The binder covers a loop-rich surface of a bacterial transposase IS200-like domain-containing protein, where aromatic and aliphatic side chains lie among charged ones. All structures and binding outcomes here come from computational modelling, not measurement.

Target sequence: MGRSRYTITEPDRPHFMTCTVLEWLPVFTRPETVQIILDCRRYQREHEGLQLYGYVILENHLHFIAQAKNLNKCVSSFKSYTARQIIDHLQSQHAERLLAHLRYFKTAHKTDRENQFWQEGVHAELVFSEAMMREKLDYIHANPVKRGYVNLPEHWRYSSASNYAGLEGLIDIDPW

Starting binder, a 76-residue minibinder: QVTYFDLENILRVHRGFISHSSNPKAREKVLKVFRRYDASGGKESPIETIEEAYIILPANMGKKERRKLMREFYDR

Backbone model:
């Protein structure tokens, strides 16, 4: 989106990225919201040249490691589309308190669709080596264990831990 | 397709974390939400309970204290 003040430097290289919901609202406890995230990443892998190396979806934020020829555009499109779909879904479910809270905390002068749901900007970190890739993958896969949600990384179904363990994941990931 | 999210473990972790919060007013209000869930005998939604806890928590503390609490929980 041309309205973002943050851009990924070297957008054709792998990056570790974090997207967080406004006010840390735990929207991803709702399974359909997770499915919207996964479907969007699957679509981008299949049609937009996204290489997805790993992910974790926690109750209020996401981590991804990904690469694309124009990663800035992929991230911008992901945030805009998922924000629209998730808000529409919440409306269809009459999640009134959650929706009211999202509206209360968005800034009034921001009309970007992604800023109605996601915290502004993206934390992005260039992944410059295989050692760093392994470190970041270990970090994201261990996250639910560190929080005490599960005892083993692959017990958290909303991550690529299953894929790297040779088990069936919720979406395919790309080799690196 | 997505069929699994360990909501009971998430509830347990958040309840444990909040019970050690330094803000007693916010802690008591959020713990009431979890007690109501427990007393419901499975009739209350765990999804809506977690959401309510997050809505009540910021409403009962200042922005600085809320940010500090969230960082302690999510940035560790």
């Amino acid at each position: 989106m041309g309205r973002s003040r943050y851009t990924i430097t070297e957008p054709d290289r792998p990056h570790f990225m974090t997207c967080t919901v406004l006010e840390w609202l735990p929207v991803f406890t709702r399974p359909e919201t997770v499915q919207i995230i996964l479907d969007c990443r699957r679509y981008q892998r299949e049609h937009e040249g996204l290489q997805l190396y790993g992910y974790v979806i926690l109750e209020n934020h996401l981590h991804f490691i990904a690469q694309a020829k124009n990663l800035n555009k992929c991230v911008s499109s992901f945030k805009s589309y998922t924000a629209r779909q998730i808000i529409d879904h919440l409306q269809s479910q009459h999640a009134e308190r959650l929706l009211a809270h999202l509206r209360y905390f968005k800034t009034a002068h921001k009309t970007d669709r992604e800023n109605q749901f996601w915290q502004e900007g993206v934390h992005a970190e260039l992944v410059f080596s295989e050692a760093m890739m392994r470190e970041k993958l270990d970090y994201i896969h261990a996250n639910p264990v560190k929080r005490g949600y599960v005892n083993l990384p692959e017990h958290w179904r909303y991550s690529s831990a299953s894929n790297y363990a040779g088990l069936e994941g919720l979406i395919d990931i790309d080799p690196w | 397709q997505v069929t699994y999210f360990d909501l009971e473990n998430i509830l347990r972790v958040h309840r444990g974390f909040i019970s050690h919060s330094s803000n007693p007013k916010a802690r008591e209000k959020v713990l009431k939400v979890f007690r109501r869930y427990d007393a419901s005998g499975g009739k209350e939604s765990p999804i809506e309970t977690i959401e309510e806890a997050y809505i009540i928590l910021p409403a009962n503390m200042g922005k600085k204290e809320r940010r500090k609490l969230m960082r302690e929980f999510y940035d560790r």

The binder's helix 1 lies along target Y149, W156 and Y158. Helix 3 runs from target P26 and R30 to R97 and H101, and helix 4 meets target W24 and R147. Each candidate edits the binder and is compared with the baseline, the best design so far.

## Candidate 1

F5L with I55V is predicted to leave affinity about the same. In helix 1, leucine keeps target W156 and Y158 but loses the ring's reach to T29 and E59. In helix 3, valine retains target R97 and H101, adding a backbone hydrogen bond to H101. Smaller hydrophobic residues seem tolerated, but neither is kept.

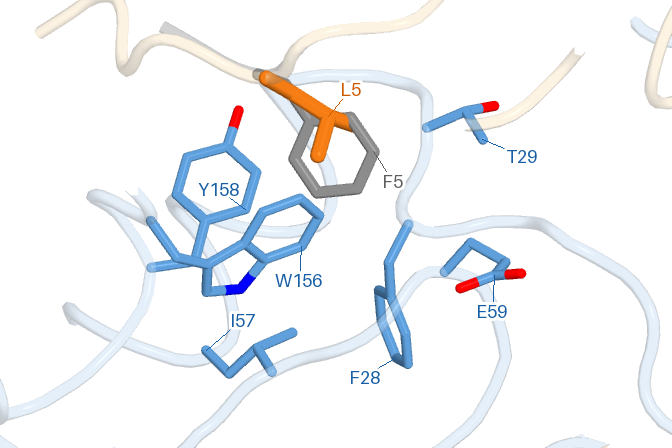
F5L near target T29, E59, W156 and Y158, with the old side chain gray, the new one orange and target residues blue. Only one of the repeated predictions is pictured each time, with dashes for its possible hydrogen bonds; only those that persist from model to model count as bonds in the text.

## Candidate 2

With I10L and V13E in helix 1, the modelled interface deteriorates. Both positions still touch target Y149, but L10 loses W156 and E13 loses G148. Altered branching and a charge beside an aromatic ring may both fit poorly. The baseline stays.

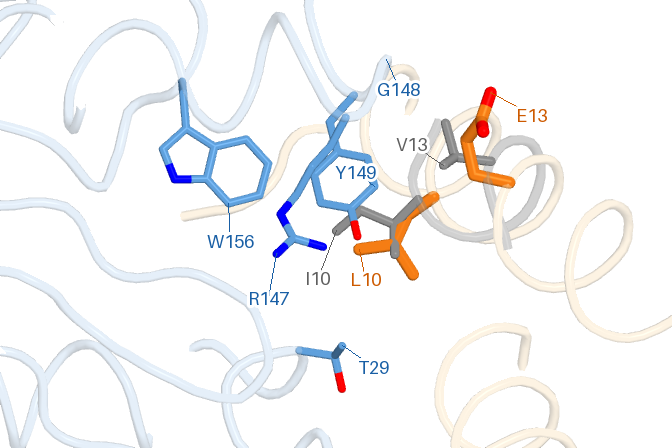
I10L and V13E near target G148, Y149 and W156.

## Candidate 3

The terminal edits Q1R, V2I and R76K have no clear predicted effect and are dropped. Isoleucine keeps target Y158 and adds P31 and Q35, without evident benefit. Binder positions 1 and 76 go from marginal contact to nothing steady.

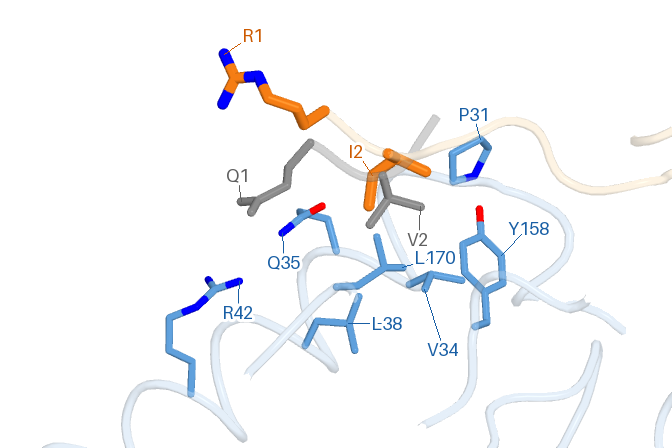
Q1R and V2I near target P31, Q35 and Y158.

## Candidate 4

F5L, Y74F and R76H leave expected affinity essentially unchanged, so the baseline holds. L5 again loses target T29 and E59, and H76 only grazes N143. In helix 4, F74 stays against target W24, N60, H61 and R147 but lacks the tyrosine's hydrogen bonds to E59, N60 and R147. Those bonds appear dispensable.

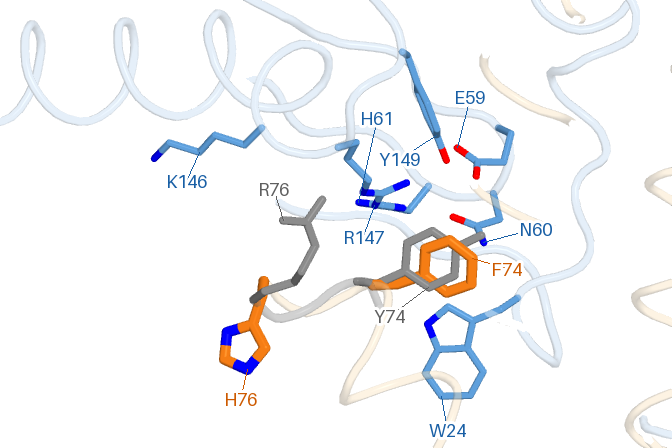
Y74F and R76H near target W24, E59, N60, H61 and R147.

## Candidate 5

Together, V2L, Y54W and F73L are predicted to stabilize the complex. In the N-terminal loop, leucine adds target W156 and a backbone hydrogen bond to Y158. In helix 3, tryptophan keeps target P26 and hydrogen-bonds to the W24 backbone. These gains plausibly outweigh the loss of position 73's backbone bond to target R147 and binder Y74's contact with E59, though no edit can be credited alone. This becomes the baseline.

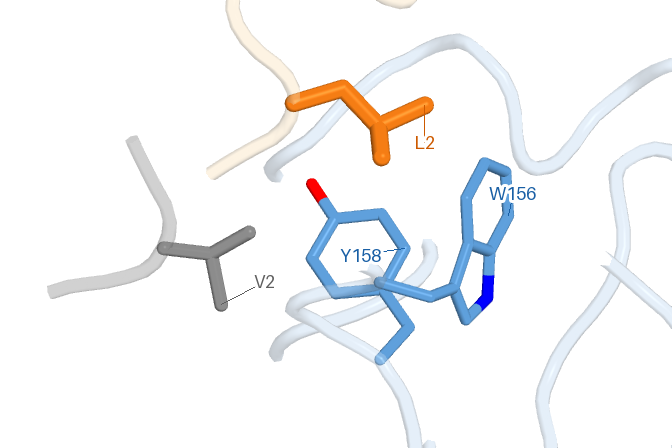
V2L near target W156 and Y158, with the old binder laid onto the new pose.

## Candidate 6

L2Y with I47L is expected to reduce affinity sharply. Tyrosine trades target W156 and Y158, including the backbone bond, for R157, and the pose shifts. In helix 3, L47 keeps target T29 and adds R30. The ring may be too bulky for the leucine's site. Both edits are discarded.

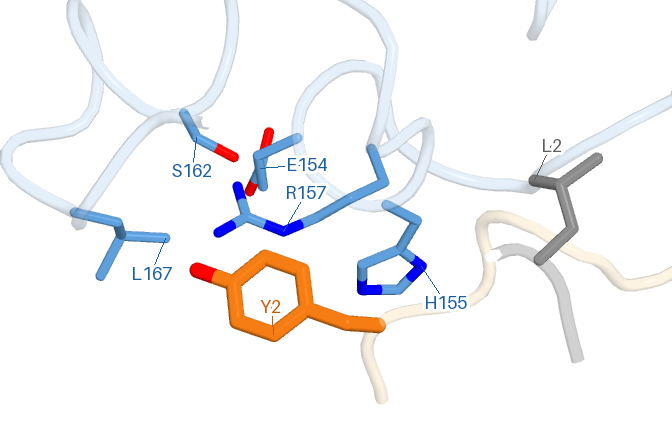
L2Y near target H155 and R157, with the old binder laid onto the new pose.

## Candidate 7

For Q1F, D6L and L73Y, the predicted effect is negative, and none is kept. F1 finds no steady partner, L6 gains target W156, and Y73 only brushes R147 and Y149. The contacts do not explain the decline well.

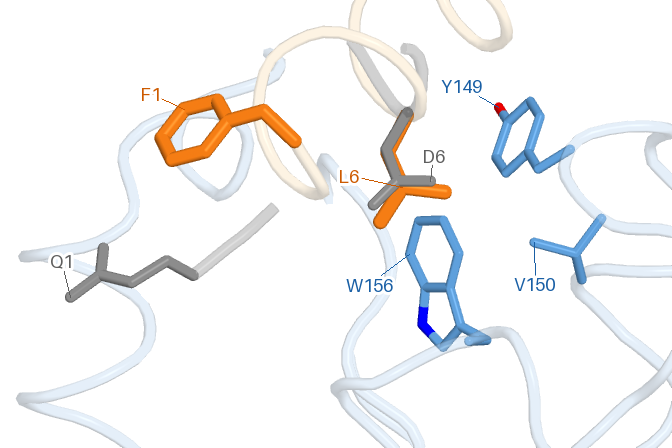
Q1F and D6L near target Y149, V150 and W156, with the old binder laid onto the new pose.

## Candidate 8

E51K, R66P and Y74D are predicted to destabilize the complex severely, leaving no reliable pose. In the baseline, binder E51 and R66 form salt bridges with target R30 and E23, while Y74 lies against W24. Charge reversal, a proline in helix 4 and an acid near target E59 could each be harmful. The baseline stands.

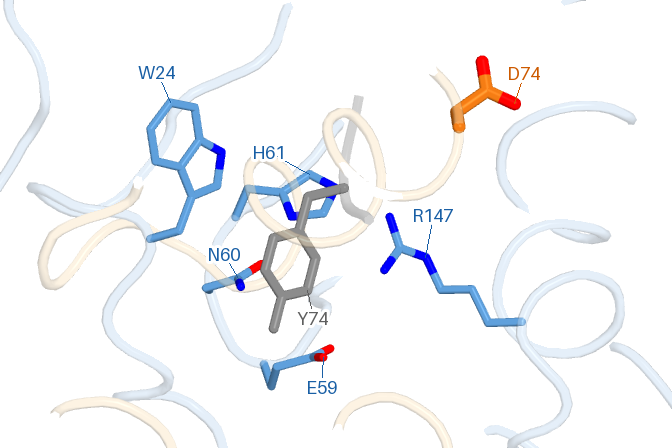
Y74D near target W24, E59, N60 and R147, with the variant laid onto the earlier design's pose.

## Candidate 9

N9I and I55Y make the modelled interface deteriorate markedly and are set aside. In helix 1, isoleucine still touches target Y149 but cannot supply asparagine's side-chain hydrogen bond to its backbone. Y55 keeps target H101 but loses R97, perhaps through excess bulk. Binder I10 also loses W156, and binder E52 its salt bridge to R97.

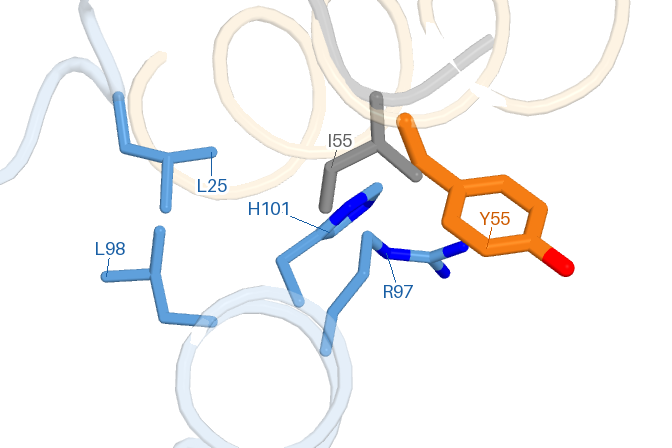
I55Y near target L25, R97, L98 and H101.

## Candidate 10

The predicted effect of N9Y, L73H and Y74H is strongly negative, so the baseline remains. No trustworthy pose emerges from which to read new contacts. Replacing binder N9, hydrogen-bonded to target Y149, is again a suspect, but so is altering helix 4 beside target W24 and R147.

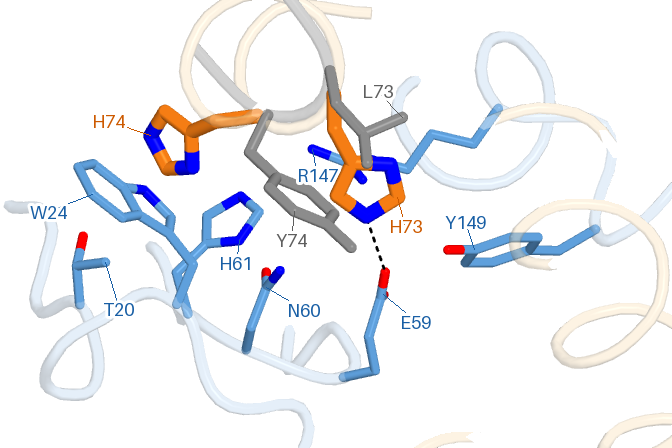
L73H and Y74H near target W24, N60, H61 and R147.

## Candidate 11

L2Q with R76E is expected to reduce affinity and is not adopted. Glutamine loses the leucine's hold on target W156 and Y158. At the C-terminus, glutamate keeps a backbone bond to target Y139 and gains hydrogen bonds to H61 and H63 and a salt bridge with R147. These polar gains apparently fail to offset the lost hydrophobic contact.

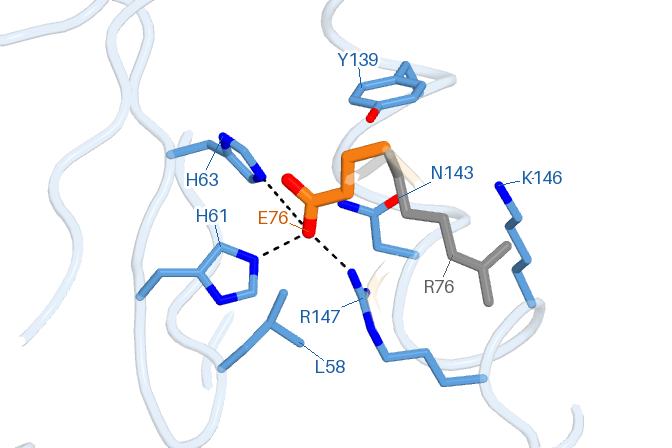
R76E near target H61, H63, Y139 and R147.

## Candidate 12

P58V with Y74R is expected to enhance affinity greatly, giving a new baseline. Arginine keeps only target W24, giving up N60, H61 and R147, while valine, where proline had no steady contact, skims E23 and H101. Binder W54 and I55 gain target L25, and W54 hydrogen-bonds to the E23 backbone. Removing proline may let helix 3 settle closer, and arginine can pair favorably with an aromatic ring, but neither edit is tested alone.

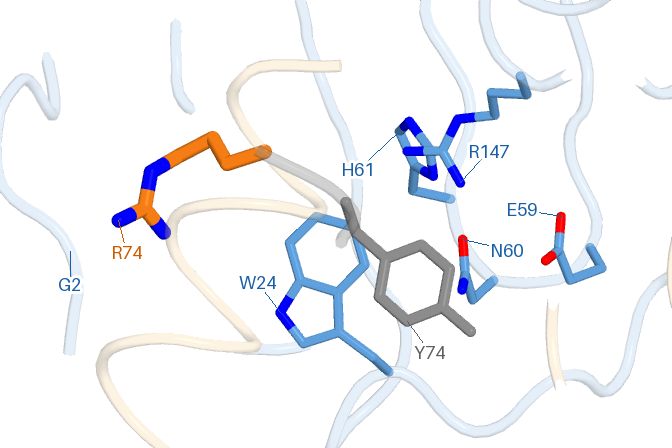
Y74R near target W24, E59, N60, H61 and R147.

## Candidate 13

With I10F and V13L, the modelled interface deteriorates substantially. F10 exchanges target W156 for T29, and L13 adds G148. Binder N9 and H14 gain hydrogen bonds, but binder L7 loses target T29 and binder R12 its bond to the G148 backbone. The larger side chains may unseat helix 1, and the baseline is retained.

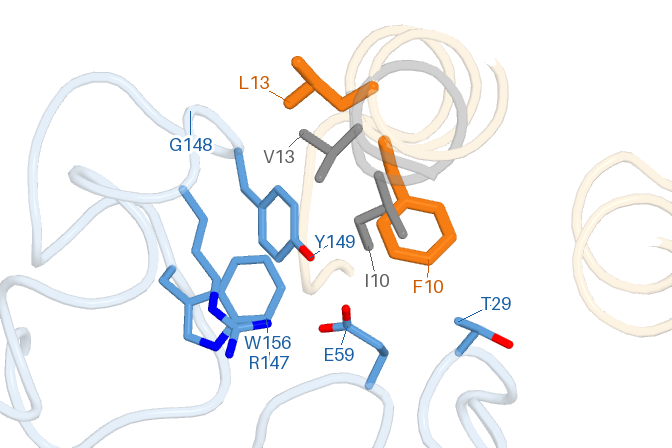
I10F and V13L near target T29, G148, Y149 and W156.

## Candidate 14

D6E and M70S are predicted to destabilize the complex and are not carried forward. Glutamate firms up a marginal contact with target V150. In helix 4, serine still touches target W24, but probably covers less of its ring than methionine does.

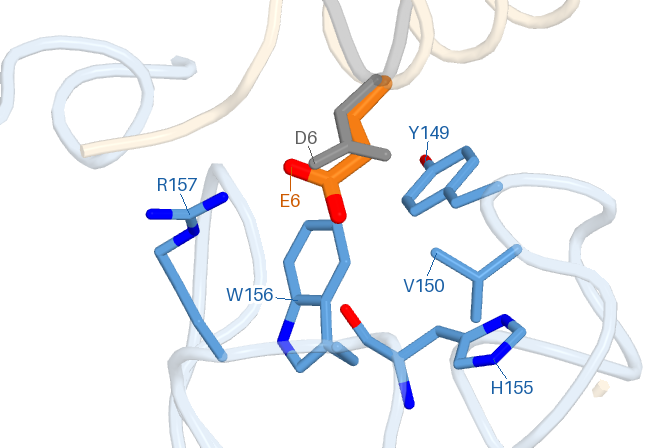
D6E near target Y149, V150 and W156.

## Candidate 15

E52W with A59S makes little difference to predicted affinity, and the baseline stays. In helix 3, tryptophan rests against target R97 without glutamate's salt bridge, and serine, like alanine, hardly reaches H101. Ring contact with the arginine may substitute for the charge pair.

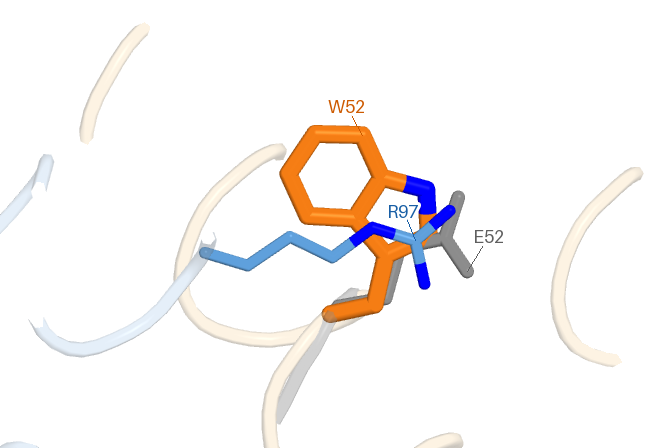
E52W beside target R97.

## What the target favors

The best design is candidate 12, carrying V2L, Y54W, P58V, F73L and Y74R. Its interface is modelled with confidence, and its predicted binding is far better than the starting binder's.

Final binder: QLTYFDLENILRVHRGFISHSSNPKAREKVLKVFRRYDASGGKESPIETIEEAWIILVANMGKKERRKLMRELRDR

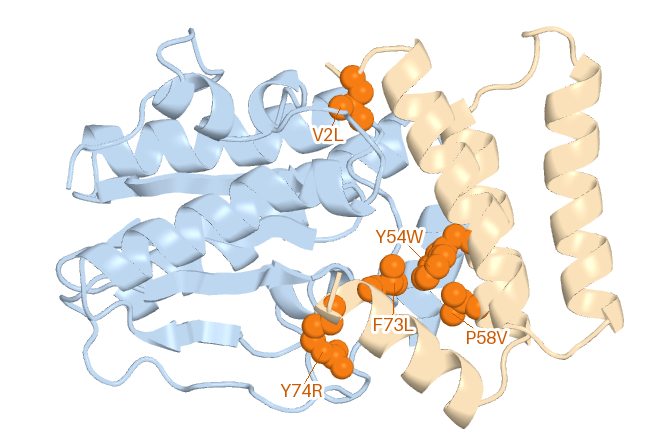
The final complex, with the target pale blue, the binder pale orange and side chains that differ from the start as orange spheres.

Because the edits come in groups, preferences at single positions are inferences. Near the binder's N-terminus, the predictions favor leucine at 2 against target W156 and Y158, asparagine at 9 bonding to the Y149 backbone, and the β-branched I10 and V13 against Y149.

In helix 3, they favor tryptophan at 54 along target E23 to P26, a modest aliphatic residue at 55 near R97 and H101, and valine over proline at 58. In helix 4, they favor M70, L73 and R74 around target W24. The salt bridges from binder E51 to target R30 and binder R66 to target E23 look worth keeping, while binder position 52 seems more permissive.

The predictions disfavor tyrosine or glutamine at 2, extra bulk at 10, 13 or 55, an acid at 13, replacing N9, and serine at 70. Added contacts alone are a poor guide unless the binder keeps its fit against target W24, Y149, W156 and Y158.